Student: Which surface of the target, the transcriptional regulator DegU from Bacteroidota, does this 94-residue minibinder cover?

Target: MHKIKILMIEDRKIMRDTIKILLKKTNEIEIVSEADNGEEGLERAIETSADVILLDINLPFMNGFEVAEKVLKINPDKKVLVYSIHNSEYYVAKMFNLGVKGYALKDDSFDFLVEAIKAVYKGKTIISNQIEFKHIRKENLLQIPLQV

Starting binder: DEERTEEEARELLEEARESFQELRELYKRKRRARGYEDFEFFDEIFDPLEHLEFDPDDLAEDIKDLRSVIKLIIEFIKDPEIRERFEKILRRLQ

Predicted complex (target, then binder):
């Protein structure tokens, strides 16, 4: 059985440890690498064979916007899913403009987090339903991948 | 409206840690009485909760992350007494 491999970049130990335990219980998704700051996160994201990078925005030394920008400039095919407390249409737009594939909230259900990981792994885009788009058109962010 | 002081936030986080220790003991008693098959999962999940480490320079963020964690864990709790205990901790942290 193929498991989706995750690199988790998250500075809070309680969050890293809990998500690792919960994902392991799925038998479908596994955290194989972790980083607790943006600088180490960037280094590991460049080197990783993980399928999806689960990325927080609030990180010491280098924030998640910088990490996403630098990773995706080096390899635009990296699959990045943001996992954040920030419920902001502007943060979503900024991340998607950098090439991020998904944006999930820490307030989303665990089932949604799993759905988001799977969608991003498959090359689809996904945005938390809790994010209200008042000024930005959501459909402009949910582009259909180009056929190859 | 009112911001928590550093001391209030620390006391809430310490209170939560103690509540998780008590909750793990309750879970162990219920497991022995009922023979629950998920004991390894719940044993693993209580470790980070009982050994909370918090950043004294950003206790508000520690509280937000703890709330998020509790909400996720609650989705896996079937026992109504244990679930209510987690919900009480979550309400206290609001």
């Amino acid at each position: 059985m193929h498991k989706i491999k995750i690199l988790m970049i998250e500075d809070r130990k309680i969050m890293r440890d809990t998500i690792k335990i919960l994902l392991k219980k799925t038998n479908e998704i596994e955290i194989v690498s972790e980083a607790d700051n943006g600088e180490e996160g960037l280094e590991r994201a460049i080197e990783t064979s993980a399928d999806v990078i689960l990325l927080d925005i609030n990180l010491p030394f280098m924030n998640g916007f910088e990490v996403a920008e630098k990773v995706l400039k080096i390899n635009p095919d990296k699959k990045v899913l943001v996992y954040s407390i920030h419920n902001s249409e502007y943060y979503v737009a900024k991340m998607f403009n950098l090439g991020v594939k998904g944006y999930a909230l820490k307030d989303d259900s665990f089932d949604f987090l799993v759905e988001a990981i799977k969608a991003v792994y498959k090359g689809k885009t996904i945005i938390s339903n809790q994010i209200e788009f008042k000024h930005i058109r959501k459909e402009n962010l949910l582009q259909i991948p180009l056929q190859v | 409206d009112e911001e928590r002081t550093e001391e209030e936030a620390r006391e809430l986080l310490e209170e939560a840690r103690e509540s998780f220790q008590e909750l793990r003991e309750l879970y162990k008693r219920k497991r022995r009485a009922r023979g629950y098959e998920d004991f390894e999962f719940f044993d693993e999940i209580f470790d980070p909760l009982e050994h909370l480490e918090f950043d004294p320079d950003d206790l508000a963020e520690d509280i937000k992350d703890l709330r998020s964690v509790i909400k996720l864990i609650i989705e896996f709790i079937k026992d109504p007494e244990i679930r209510e205990r987690f919900e009480k901790i979550l309400r206290r942290l609001q």

Tutor: It covers a helix bearing target I14, M15, T18, I21, L22 and K25, the nearby R12, and the stretch from K106 to D111, mainly using its own second and third helices. Every structure and binding outcome here is computed, not measured.

Student: Quick check on binder mutation L52→S: gain, loss, or wash?

Tutor: A predicted wash. Serine still touches target I14 from this loop, suggesting leucine's bulk is dispensable. The starting design remains the parent sequence, the best so far, which changes only when a mutant beats it.

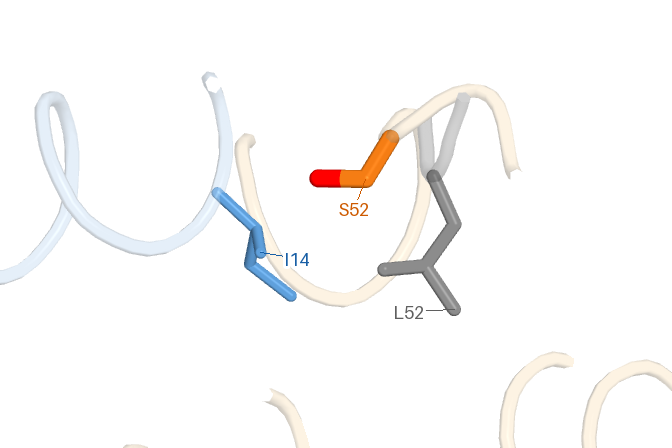
L52→S beside target I14, with the old side chain gray, the new one orange and target residues blue. In every panel, a dashed line is a polar contact in that particular model; some don't hold up in repeat predictions, and the text doesn't count them.

Student: What does E44→V do to binding?

Tutor: It weakens predicted binding. Both side chains lie against target I21 from helix 2, so the contacts don't explain the loss. Valine's poorer fit in helices may contribute.

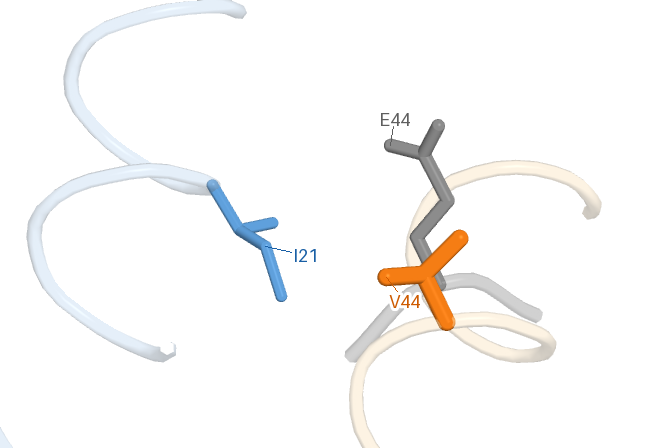
E44→V beside target I21.

Student: Where does S68→I land relative to the parent sequence?

Tutor: Above it in the predictions, so we keep it. Serine, in helix 3, touched target K106; isoleucine also reaches M15. Burying more nonpolar surface probably helps, although binder D65 also shifts, losing both a salt bridge to K106 and an unfavorable approach to target E10.

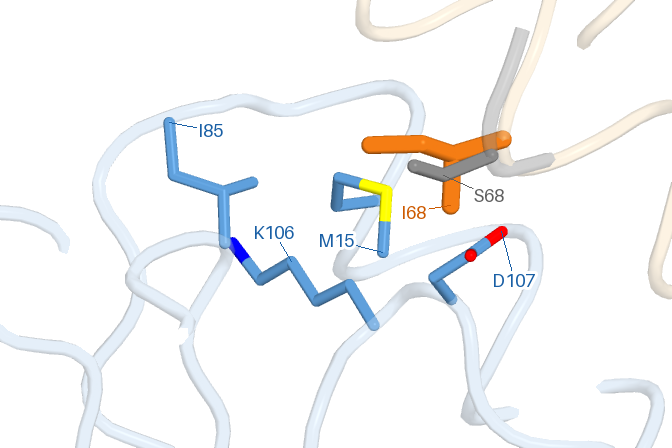
S68→I among target M15, I85, K106 and D107.

Student: Any binding penalty from P48→F?

Tutor: None; it's a predicted bonus and joins I68 in the parent sequence. Proline touched target D17 and I21, while phenylalanine also covers I14 and T18. The ring likely fills this largely nonpolar patch better, and removing proline may steady helix 2.

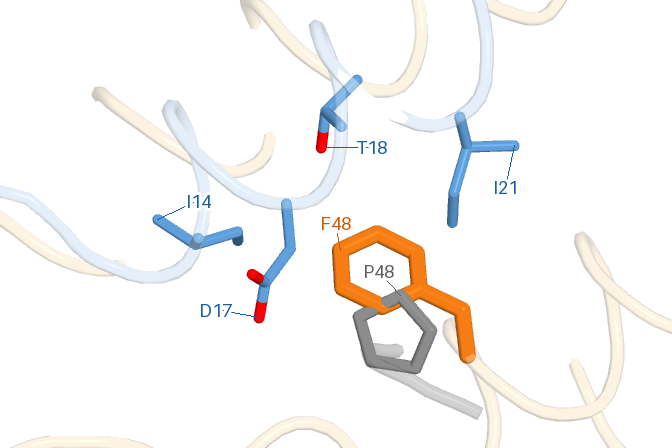
P48→F against target I14, D17, T18 and I21.

Student: Does D62→S gain or lose affinity?

Tutor: Neither; predicted affinity is conserved. The helix 3 salt bridge to target R12 dwindles to a glancing touch. Binder D58 and D65 also pair with that arginine, perhaps making this bridge redundant.

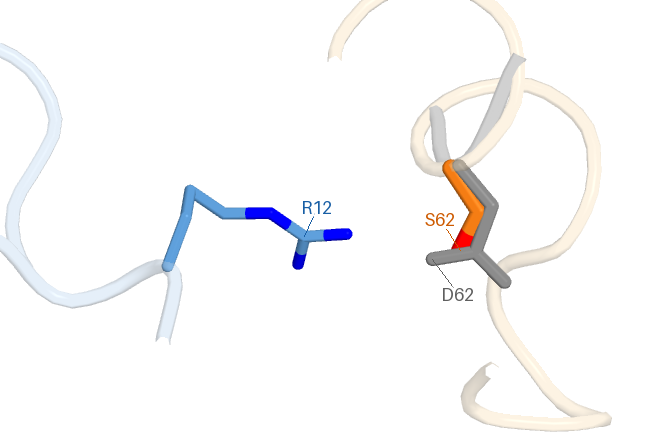
D62→S near target R12.

Student: And F76→K: gain, loss, or wash?

Tutor: A predicted loss. From helix 3, phenylalanine nestles against target L22, K25 and F110, whereas lysine only grazes L22, F110 and D111. A flexible, charged chain seems a poor substitute for a ring on this greasy surface.

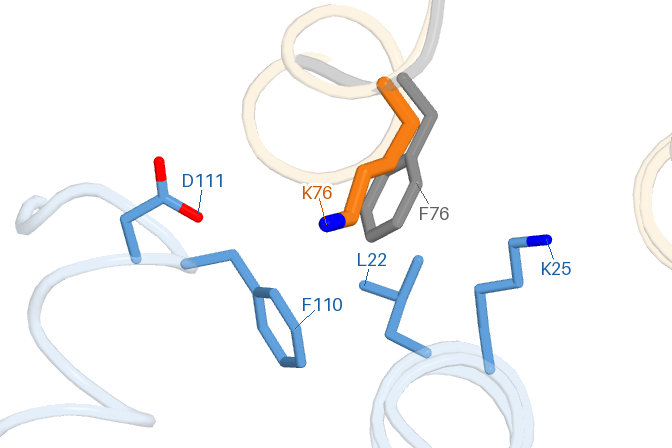
F76→K near target L22, K25, F110 and D111.

Student: How does V69→I affect binding?

Tutor: Predicted binding holds steady. Either residue rests on target I14 and T18 from helix 3, so the extra carbon finds no new partner.

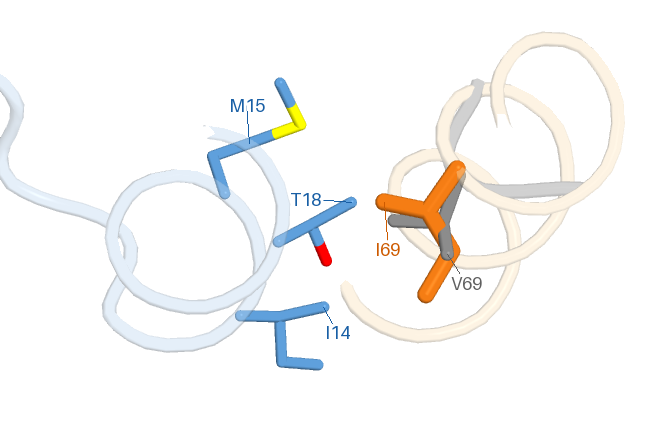
V69→I beside target I14, M15 and T18.

Student: Where does D58→E land against the parent sequence?

Tutor: On par, as modeled. The longer acid preserves this loop's salt bridge with target R12, so exact reach appears unimportant.

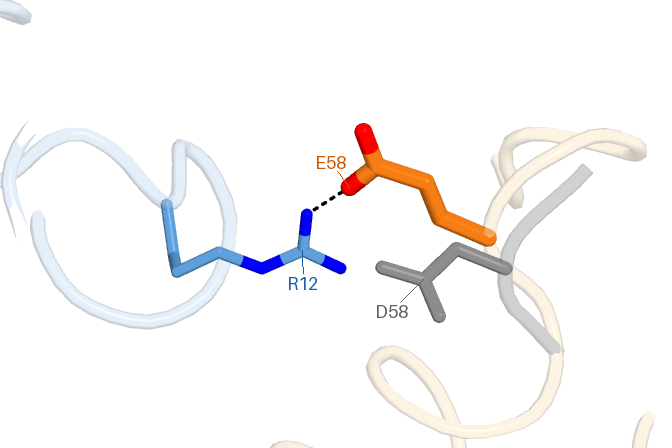
D58→E near target R12.

Student: Does D65→N carry a binding penalty?

Tutor: None is predicted, and no bonus either. Neutral asparagine gives up the helix 3 salt bridge to target R12, keeps touching I14 and adds M15. Binder D55 picks up a bridge to R12, which may compensate.

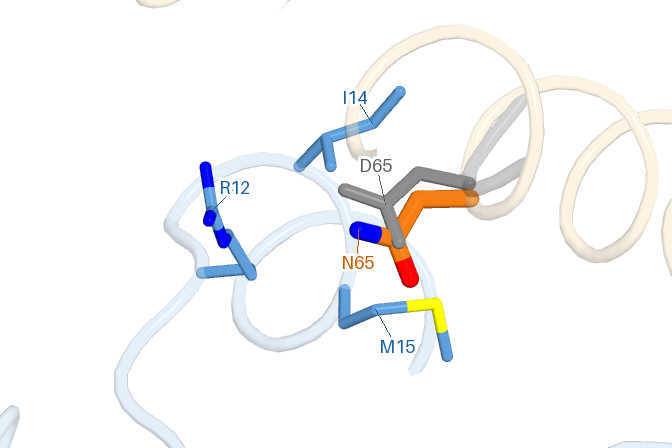
D65→N among target R12, I14 and M15.

Student: Is affinity gained or lost with K71→H?

Tutor: Neither, by prediction. Lysine in helix 3 forms a salt bridge with target D107; histidine instead leans on D107 and hydrogen-bonds to the backbone there and at D108. That could be an even exchange, or the position may matter little.

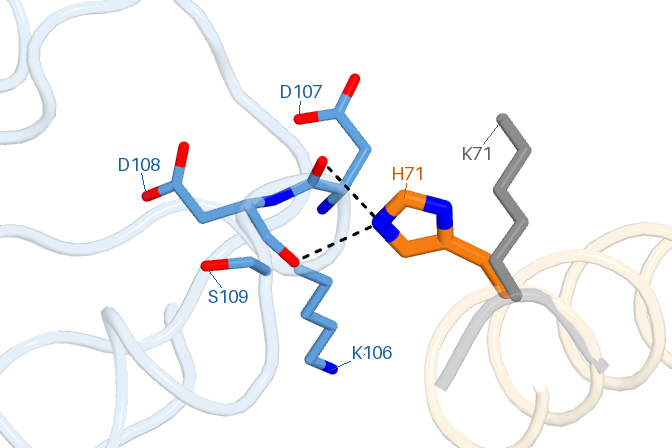
K71→H beside target K106, D107, D108 and S109.

Student: Quick check on F41→H: gain, loss, or wash?

Tutor: A computed loss. Phenylalanine in helix 2 spans target I21, L22 and K25. Histidine retains only K25, adding a hydrogen bond from its own backbone, and binder D38 loses its salt bridge to that lysine. The smaller, more polar ring apparently cannot supply the hydrophobic cover.

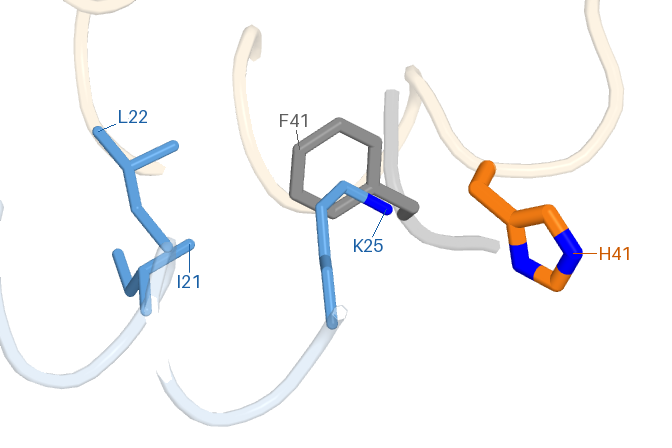
F41→H near target I21, L22 and K25.

Student: What does D58→F do to binding?

Tutor: Nothing notable in the predictions. The ring merely brushes target R12, and the salt bridge disappears. Together with the glutamate mutant, this suggests position 58 needs no charge.

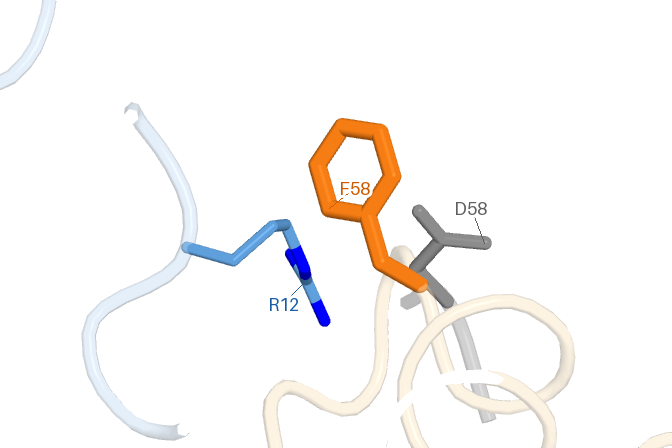
D58→F near target R12.

Student: Where does D38→Y fall relative to the parent sequence?

Tutor: Below it in predicted binding. This loop aspartate pairs with target K25, while tyrosine finds no lasting partner, and binder F41 slips off target I21. The bridge may help hold this end of the interface in place.

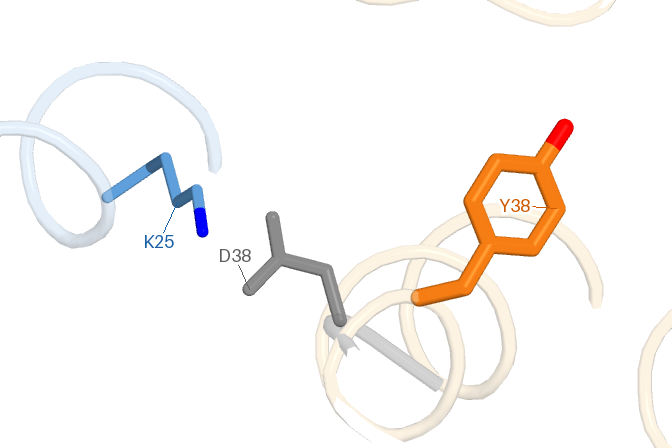
D38→Y near target K25.

Student: Any binding penalty from F41→Q?

Tutor: Yes, a predicted penalty. Glutamine loses the ring's packing on target I21, L22 and K25, leaving a bond from its backbone to K25. Binder E44 replaces D38 as that lysine's salt-bridge partner. As with histidine, polar contacts seem unable to repay the lost packing.

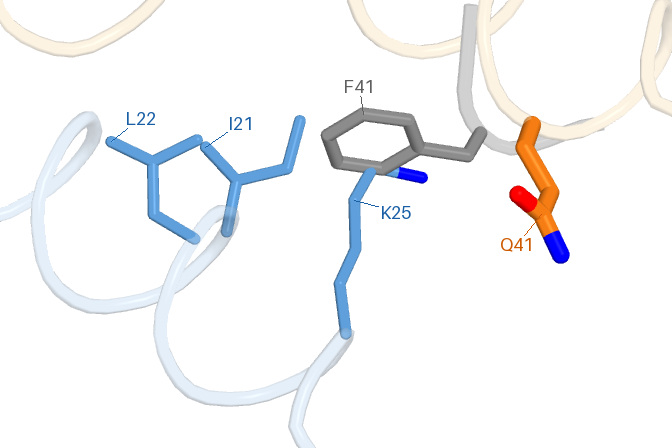
F41→Q near target I21, L22 and K25.

Student: Does K71→S gain or lose affinity?

Tutor: Neither; computed affinity holds. Serine abandons the bridge to target D107 and makes no steady contact. That favors the idea that position 71 contributes little, perhaps because water competes for its charged partner.

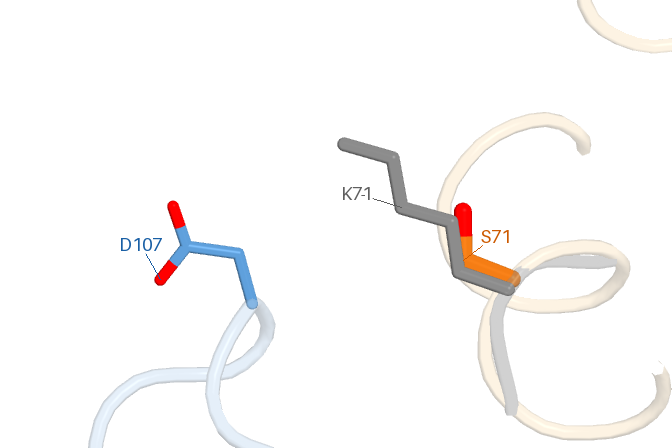
K71→S near target D107.

Student: And V69→T: gain, loss, or wash?

Tutor: A predicted wash. Threonine lets go of target I14 but stays against T18 and hydrogen-bonds to it. Binder F54 and D62 now touch I14, possibly making up the difference.

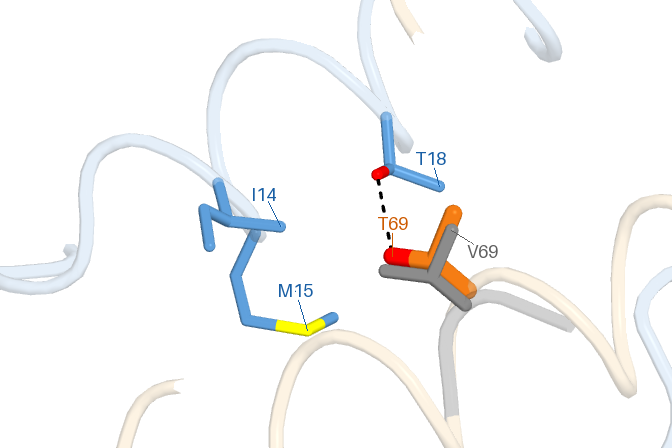
V69→T beside target I14, M15 and T18.

Student: Which design comes out best overall?

Tutor: The one carrying S68→I and P48→F, with a confidently modeled interface and better predicted binding than the start.

Final binder: DEERTEEEARELLEEARESFQELRELYKRKRRARGYEDFEFFDEIFDFLEHLEFDPDDLAEDIKDLRIVIKLIIEFIKDPEIRERFEKILRRLQ

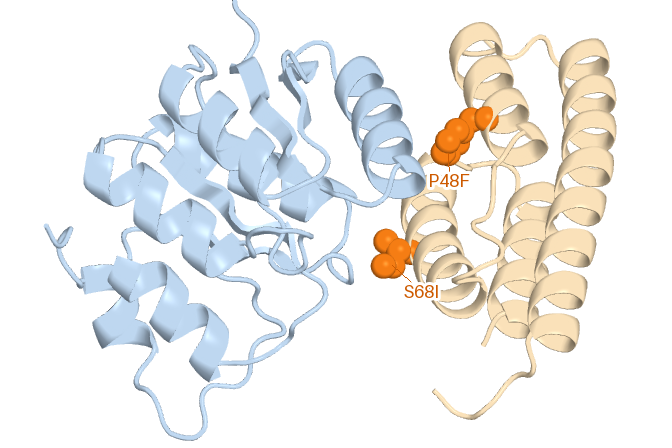
The final complex, with the target pale blue, the binder pale orange and the changed side chains I68 and F48 as orange spheres.

Student: So what does this target want from a binder?

Tutor: The predictions favor broad hydrophobic cover of its helix: binder F48 over target I14, T18 and I21, binder I68 against M15 and K106, and the rings of binder F41 and F76 around L22 and K25. They also favor keeping binder D38 paired with target K25, and glutamate over valine at 44. Avoid polar or charged replacements for F41 and F76.

There is more freedom at binder positions 52 and 71, and 69 accepts valine, isoleucine or threonine. The acids facing target R12, at binder 58, 62 and 65, can each be replaced with little predicted effect, though removing them together is untested.